# Fitting a minibinder to the loops of a protein tyrosine phosphatase

The surface this binder covers on its target, a protein tyrosine phosphatase, has an isoleucine-rich loop, a neighbouring helix bearing arginines, and a patch built around a tryptophan. The binder is a 63-residue helical miniprotein. All structures and binding outcomes here are computed predictions, with nothing measured in the lab.

Target sequence: MTKKILFICHGNICRSPMAEFITKKIVKDLGKEKEYEIASAATTEDAIISGIGHDIDVRSQRVMNEHGIPFNHRQARKMVKSDYEKYDYIIGMDEENFFDMNHISAGDPDRKEYKLLSFAGSMMDVDDPWYTRDFEGAYQDIYRGCEALIKKIEMSDK

Starting binder: MREFTEKEIEKFKEELEDYIEYFDKVLEKEPNEEAIEALIEFVRKMESDEAAEILIAILEKRR

Folding the sequences together gives this model.
Amino acid sequence: MTKKILFICHGNICRSPMAEFITKKIVKDLGKEKEYEIASAATTEDAIISGIGHDIDVRSQRVMNEHGIPFNHRQARKMVKSDYEKYDYIIGMDEENFFDMNHISAGDPDRKEYKLLSFAGSMMDVDDPWYTRDFEGAYQDIYRGCEALIKKIEMSDK
Amino acid sequence: MREFTEKEIEKFKEELEDYIEYFDKVLEKEPNEEAIEALIEFVRKMESDEAAEILIAILEKRR
């Protein structure tokens, strides 16, 4: 069975695309690319205007390029209730994401919503680089969280 | 206006070009006042006042 992971952030242009493509590289490097379905979405429509989602923020693209993370272009999209039913792990970057995605899922009845850094044993948020302008710091936090996530899933799958 | 290094200038241009391409896509689909207002609101969330001012001026010309 394919393990389905949905990464969530506010706008789906800075943080959740980094998580998506970092995790895709991690599972590909493990030779397990076909065992995972990995995507990302937003809690809001802030980066979706006239039905057109903004691409990955160019600053996130730059950071991923600098670290050798391959990515594809795509438009931002908003999380919908059916995403909750499709995905096995729904992972926010910060407390605001966690609260908002819990609202979208009507209370997370299947208990599959998490904050990313919880997999690394941390209660910390991945801060929004849209405001901090610290894309390298966000990258480092996200990489650490995604690596811990995959390690936990792989250990559970023994 | 503070002086920018060559590297900073290149990054600033990239950000502007990225947003301008997005504006073009949106306005090609919905060339109306409501779309322009929504794009201005989107741009106002940018951290840099200088970049936001330039992008808003570009949007105002397209009204």
């Amino acid at each position: 069975m394919t393990k389905k992971i949905l990464f969530i952030c506010h706008g789906n242009i800075c943080r959740s695309p980094m998580a998506e493509f970092i995790t895709k590289k991690i599972v590909k490097d493990l030779g397990k690319e076909k065992e995972y379905e990995i995507a990302s979405a937003a809690t809001t429509e802030d980066a979706i205007i006239s039905g057109i989602g903004h691409d990955i923020d160019v600053r996130s693209q730059r950071v991923m390029n600098e670290h050798g993370i391959p990515f594809n272009h795509r438009q931002a999209r908003k999380m919908v209730k059916s995403d909750y039913e499709k995905y096995d792990y729904i992972i926010g970057m910060d407390e605001e994401n966690f609260f908002d995605m819990n609202h979208i899922s009507a209370g997370d009845p299947d208990r599959k919503e998490y904050k990313l850094l919880s997999f690394a044993g941390s209660m910390m948020d991945v801060d929004d680089p849209w405001y901090t302008r610290d894309f390298e710091g966000a990258y480092q936090d996200i990489y650490r969280g995604c690596e811990a996530l995959i390690k936990k899933i792989e250990m559970s799958d023994k | 206006m503070r002086e920018f290094t060559e590297k900073e200038i290149e990054k600033f241009k990239e950000e502007l070009e990225d947003y301008i391409e997005y504006f073009d896509k949106v306005l090609e689909k919905e060339p109306n006042e409501e779309a322009i207002e929504a794009l201005i609101e989107f741009v106002r969330k940018m951290e840099s006042d200088e970049a936001a001012e330039i992008l808003i001026a570009i949007l105002e010309k397209r009204r």

Each candidate makes one or more changes to the binder and is compared with the best design so far.

## Along the isoleucine-rich loop

For the p.Glu30Thr variant, which way does binding move?

Result: Neither way, as predicted. In a binder loop, threonine keeps glutamate's hydrogen bond to target Ser50 but stops packing against it, apparently at little cost. Glu30 stays.

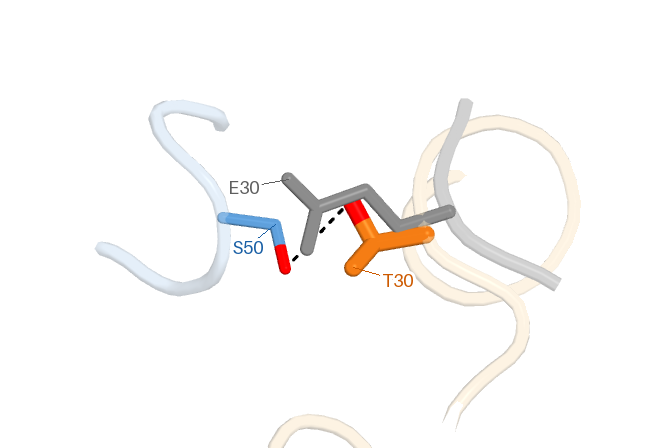
p.Glu30Thr beside Ser50, with the old side chain gray, the new one orange and target residues blue. These views use one predicted model apiece and draw its polar contacts as dashes; the text follows the consensus of the predictions, so the two can differ.

Should we worry that p.Lys25Ile might harm binding?

Result: Yes, binding is predicted to worsen. Lys25, on the binder's first helix, only grazes target Ile52, yet the variant has no reliable pose. So light a contact does not explain the loss. Lys25 stays.

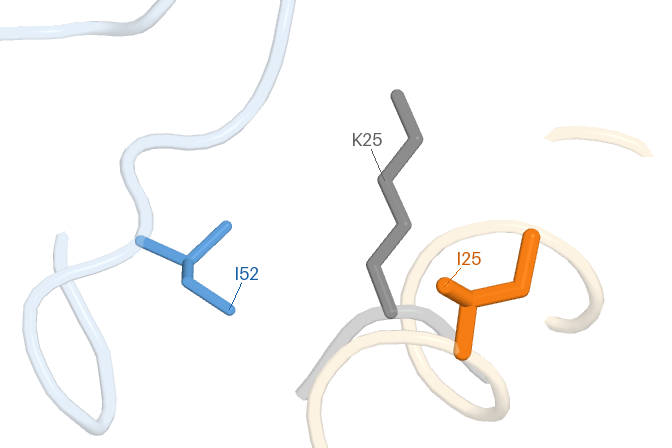
p.Lys25Ile near target Ile52, with the variant laid onto the earlier pose.

Does p.Tyr22Trp raise binding?

Result: It does in the model, and the change is kept. On the first helix, Tyr22 hydrogen-bonds to the target backbone at Ala47, Ile49 and Ile52. Tryptophan keeps only the Ile52 bond, but packs against Ala47 as well as Ile49 and His54. Its broader ring probably suits this largely nonpolar surface.

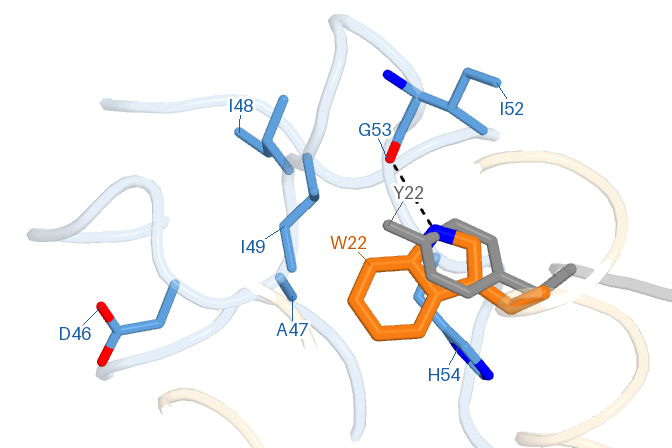
p.Tyr22Trp among target residues including Ala47, Ile49, Ile52 and His54.

## The aromatic patch and the arginines

Which way does p.Met46Leu shift binding?

Result: Downward: predicted binding deteriorates. From the loop after the binder's second helix, Met46 touches target Trp130 and Tyr131, while leucine reaches only Trp130. Binder Phe12 also loses target Arg133, so the cause may extend beyond this position. Met46 stays.

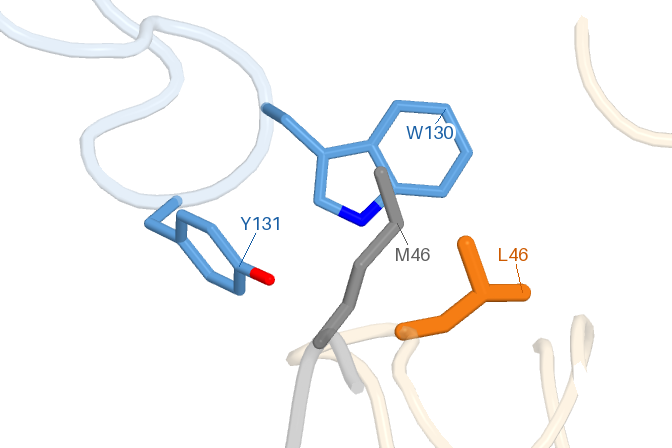
p.Met46Leu beside target Trp130 and Tyr131.

Is there reason to fear that p.Glu47Pro will hurt binding?

Result: No, it is predicted to enhance it. Glutamate in this binder loop barely reaches target Tyr131, whereas proline packs on both Tyr131 and Trp130. Proline rings sit well against aromatic faces and can stiffen a loop; either could help here. Pro47 is carried forward.

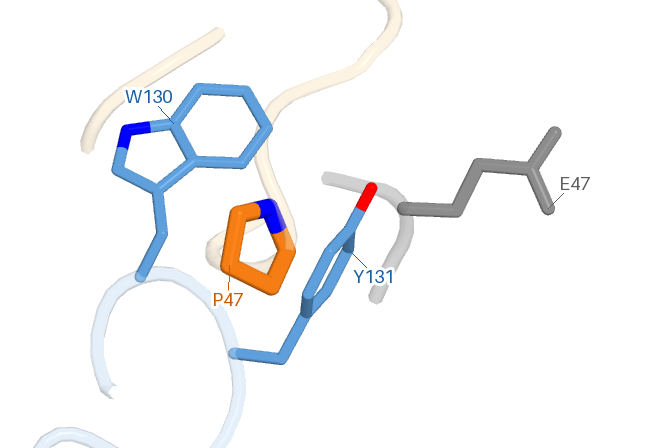
p.Glu47Pro beside target Trp130 and Tyr131.

Does p.Lys11Glu strengthen binding?

Result: It does, by prediction, and Glu11 is kept. Lys11, on the first helix, has no lasting contact with the target, but glutamate packs against target Arg62. A negative charge is plausibly a better neighbour for that arginine.

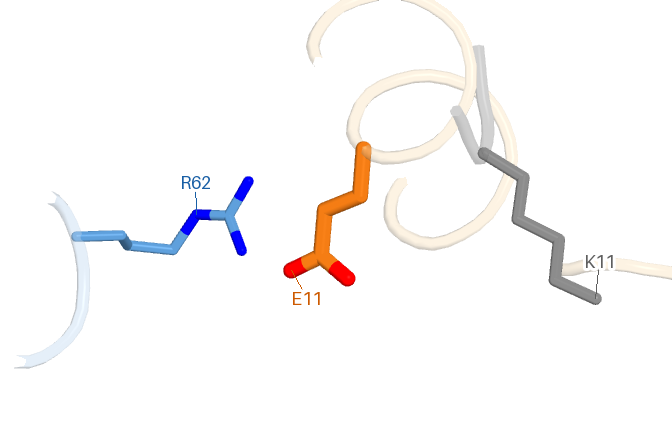
p.Lys11Glu near target Arg62, with the old binder laid onto the new pose.

## Across both binder helices

With p.Glu11Lys, p.Trp22Tyr and p.Met46Val together, where does binding go?

Result: Sharply downward in the model, so none is kept. Lys11 gives up target Arg62, Tyr22 regains its backbone hydrogen bonds but stops packing on target Ala47, and Val46 still touches target Trp130. Undoing two earlier gains probably matters; valine's share is unknown.

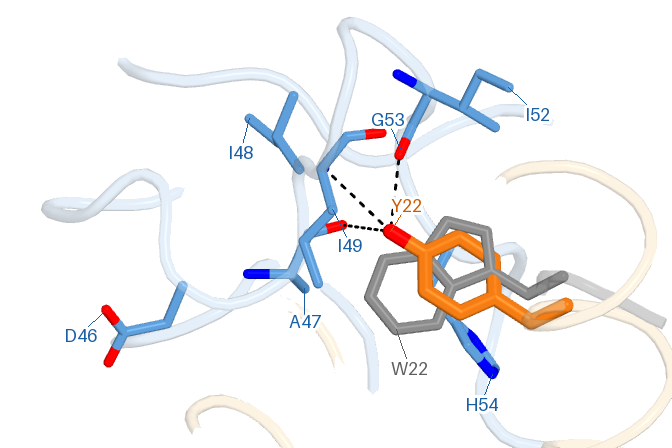
p.Trp22Tyr among target residues including Ala47, Ile49, Ile52 and His54.

Might p.Tyr19Pro, p.Leu39Thr and p.Phe42Trp together damage binding?

Result: Yes, predicted binding falls steeply, and all are dropped. Tyr19 had packed on target His54 and Trp130, while the second helix's Leu39 and Phe42 met target Ile49 and Trp130 respectively. No dependable pose remains. Proline may disrupt the first helix, threonine offers less nonpolar surface, and tryptophan needs more room, but these effects cannot be separated.

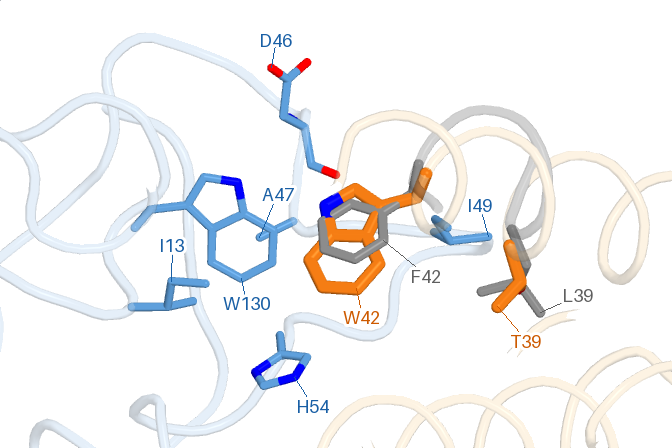
p.Phe42Trp and p.Leu39Thr near target residues including Ala47, Ile49, His54 and Trp130.

Does combining p.Asp18Glu, p.Tyr19Trp and p.Pro47Ile raise binding?

Result: It doesn't; it greatly lowers predicted binding, and the set is discarded. These positions had held target Val58, His54, Trp130 and Tyr131, and the model now cannot place the binder with confidence. Larger side chains might crowd the interface, though no single change can be blamed.

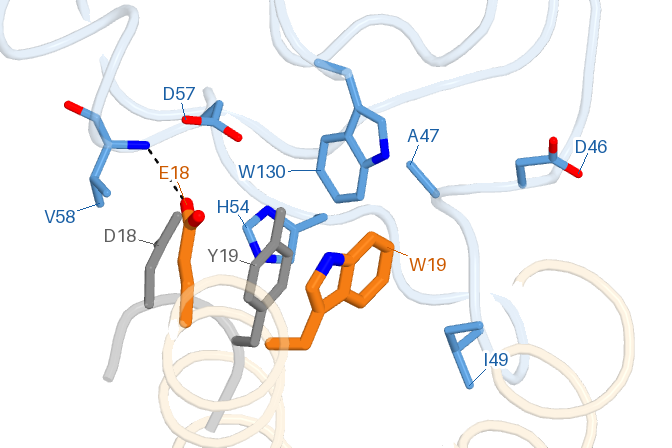
p.Asp18Glu and p.Tyr19Trp near target residues including His54, Asp57, Val58 and Trp130.

For p.Ala38Ile, what is the direction of any shift in binding?

Result: Downward: modelled binding weakens. Both residues pack against target Ile49 from the second helix, so the added bulk finds no new partner. The contacts leave the loss unexplained, though space may be tight. Ala38 stays.

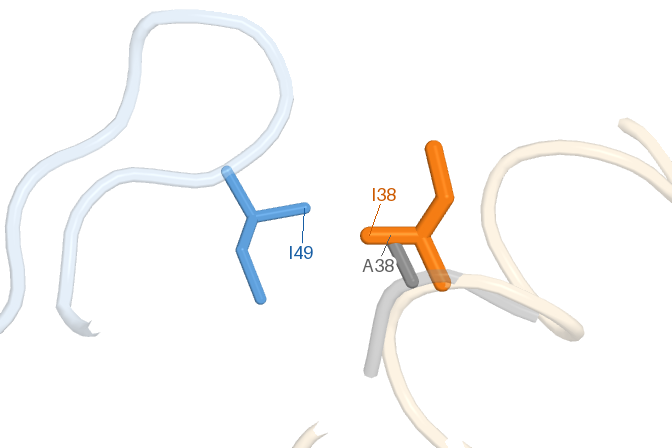
p.Ala38Ile beside target Ile49.

## Where the first helix meets the target

Should p.Asp18His, p.Met46Ile and p.Ser48Asp together worry us?

Result: No, they are expected to enhance binding, and all are kept. His18 still packs on target Val58, losing a backbone hydrogen bond but removing a negative charge close to target Asp57. Ile46 maintains contact with target Trp130. In the same binder loop, Asp48 forms a salt bridge with target Arg133, where serine had no steady partner. Meanwhile, binder Glu15 moves its salt bridging from target Arg59 and Arg133 to Arg62. Better charge matching is a plausible reason, but the credit belongs to the set.

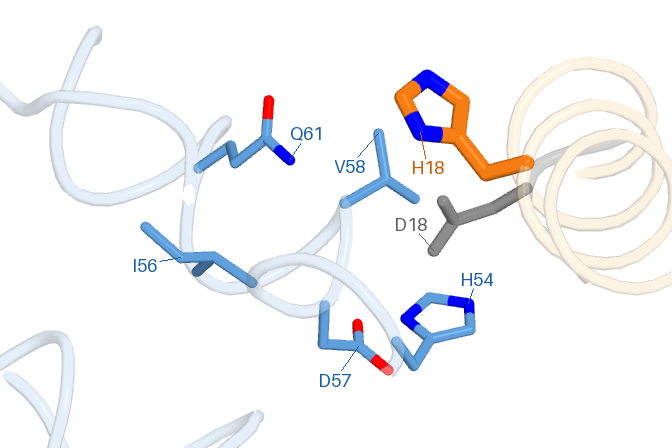
p.Asp18His among target residues including His54, Asp57 and Val58.

Does p.Trp22Met improve binding?

Result: It doesn't; predicted binding drops heavily. Tryptophan had covered target Ala47, Ile49, Gly53 and His54 and hydrogen-bonded to the Ile52 backbone. Flexible methionine has neither the flat ring nor the donor, which may be why no convincing pose emerges. Trp22 stays.

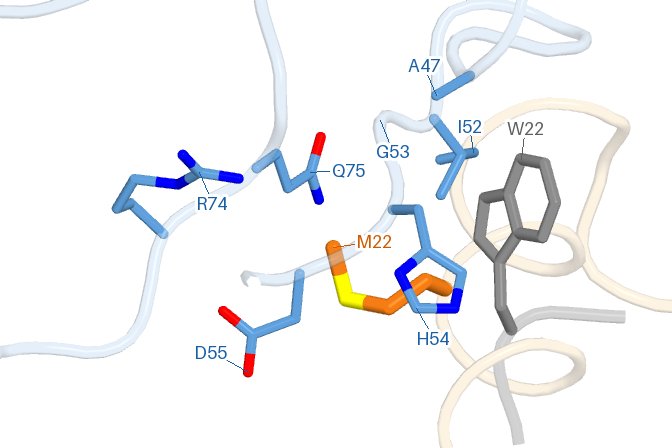
p.Trp22Met near target Ala47, Ile52, Gly53 and His54, with the variant laid onto the earlier pose.

Which way does binding move with p.Glu14Asn?

Result: Far downward, by prediction. Glu14 packs on target Val58 and forms a salt bridge with target Arg62. Shorter, neutral asparagine only brushes Val58, and binder Glu15 also abandons Arg62 for Arg59. Losing the charge pairing at Arg62 is the likely cost. Glu14 stays.

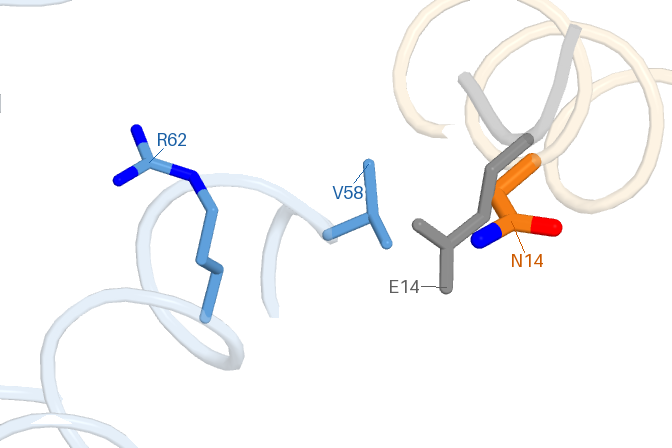
p.Glu14Asn beside target Val58 and Arg62.

Should we fear for binding with p.Tyr19Ile?

Result: No, it seems to leave predicted binding alone. Isoleucine scarcely touches target His54 and Trp130, both of which tyrosine packs against, suggesting that this packing contributes little. Tyr19 remains in the best design so far.

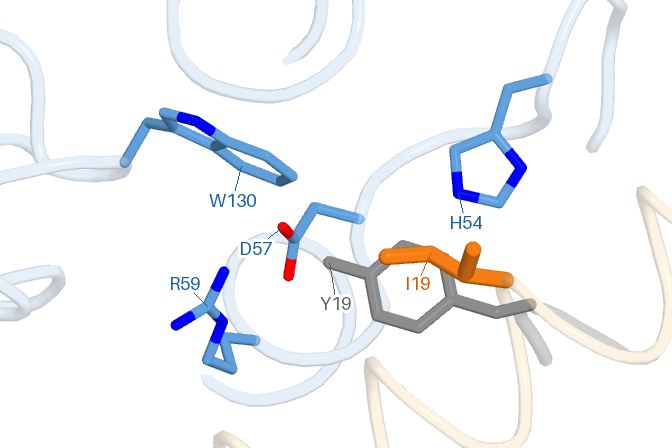
p.Tyr19Ile near target residues including His54 and Trp130.

## Around target His54, Ser50 and Asp46

Do p.Tyr19His, p.Glu30Asp and p.Ala35Ser together raise binding?

Result: They do in the model, and all are carried forward. His19 hydrogen-bonds to target His54 while still packing on Trp130. Asp30 preserves glutamate's contacts with target Ser50. On the second helix, Ser35 adds a hydrogen bond to Ser50, which alanine barely reached. The new polar contacts may explain the gain, though neither is tested alone.

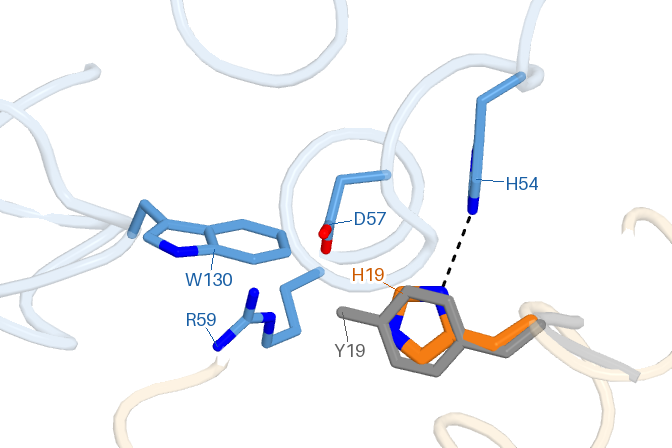
p.Tyr19His near target residues including His54 and Trp130.

For the p.Trp22His variant, which direction does binding take?

Result: Downward: predicted binding deteriorates severely. Histidine retains the hydrogen bond to the target's Ile52 backbone and the packing on His54, but loses Ala47, Ile49 and Gly53. The bond alone evidently cannot replace a large ring's coverage. Trp22 stays.

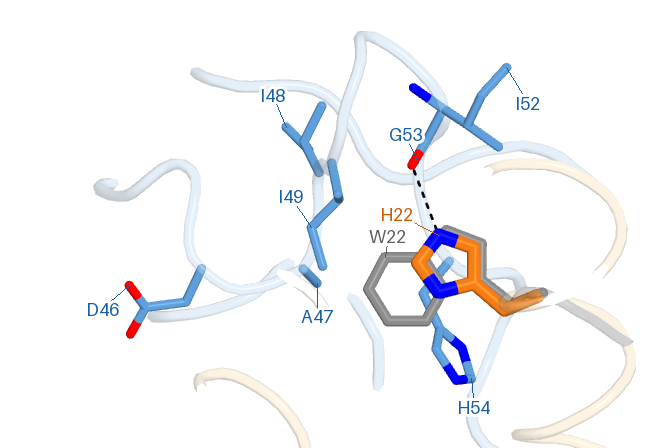
p.Trp22His among target residues including Ala47, Ile49, Ile52 and His54.

Is p.Lys45Met a threat to binding?

Result: No, predicted binding is about the same. At the end of the second helix, methionine trades lysine's salt bridge with target Asp46 for packing, while the backbone hydrogen bond to target Trp130 survives. The charge appears dispensable, and Lys45 stays.

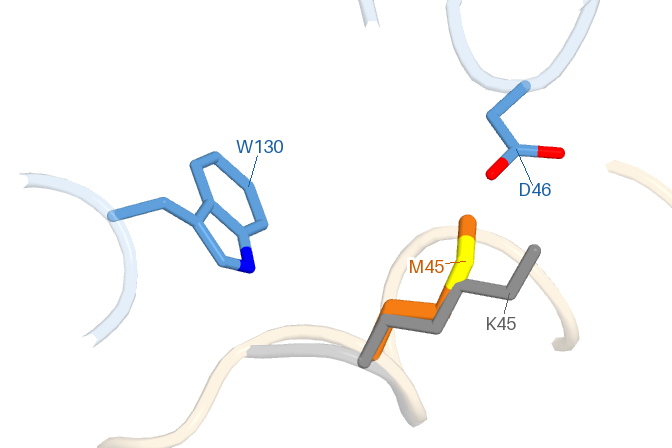
p.Lys45Met beside target Asp46 and Trp130.

## What this target wants from a binder

The best design overall carries p.Lys11Glu, p.Asp18His, p.Tyr19His, p.Tyr22Trp, p.Glu30Asp, p.Ala35Ser, p.Met46Ile, p.Glu47Pro and p.Ser48Asp. It has a confidently modelled interface and is predicted to bind far better than the starting design.

Final binder: MREFTEKEIEEFKEELEHHIEWFDKVLEKDPNEESIEALIEFVRKIPDDEAAEILIAILEKRR

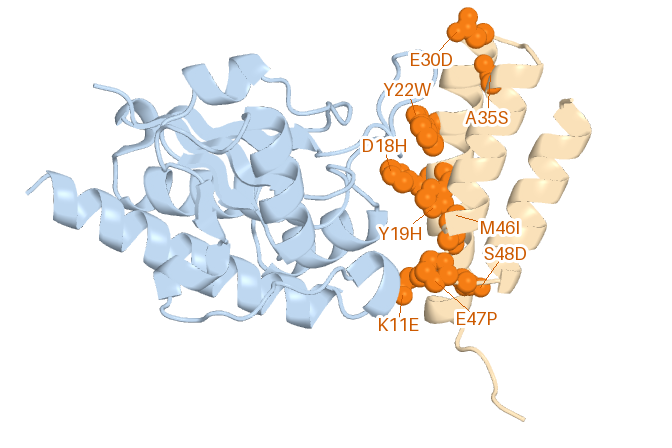
The final complex, with the target pale blue, the binder pale orange and side chains that differ from the start as orange spheres.

The predictions favor a large aromatic side chain at binder position 22, where tryptophan spans the target loop from Ala47 to His54 and outperforms tyrosine, histidine and methionine. Nearby, binder Val26, Ala38 and Leu39 supply nonpolar packing against target Ile49. They also favor acidic residues facing target Arg62: glutamate at binder positions 11 and 14, joined by Glu15. Against target Trp130 and Tyr131, they favor proline at binder position 47, with Phe42 and Ile46 also covering Trp130.

Histidines at binder positions 18 and 19 and small polar residues facing target Ser50 are supported only as parts of combinations. The same goes for binder Asp48, whose salt bridge is not among the final modelled contacts. Binder positions 30 and 45 tolerate the neutral replacements tried.

The predictions argue against shrinking Trp22, replacing Glu14 with asparagine, or facing target Arg62 with lysine at position 11. They also disfavor isoleucine at 25 or 38 and leucine at 46, a reminder that a hydrophobic side chain near this surface still has to fit.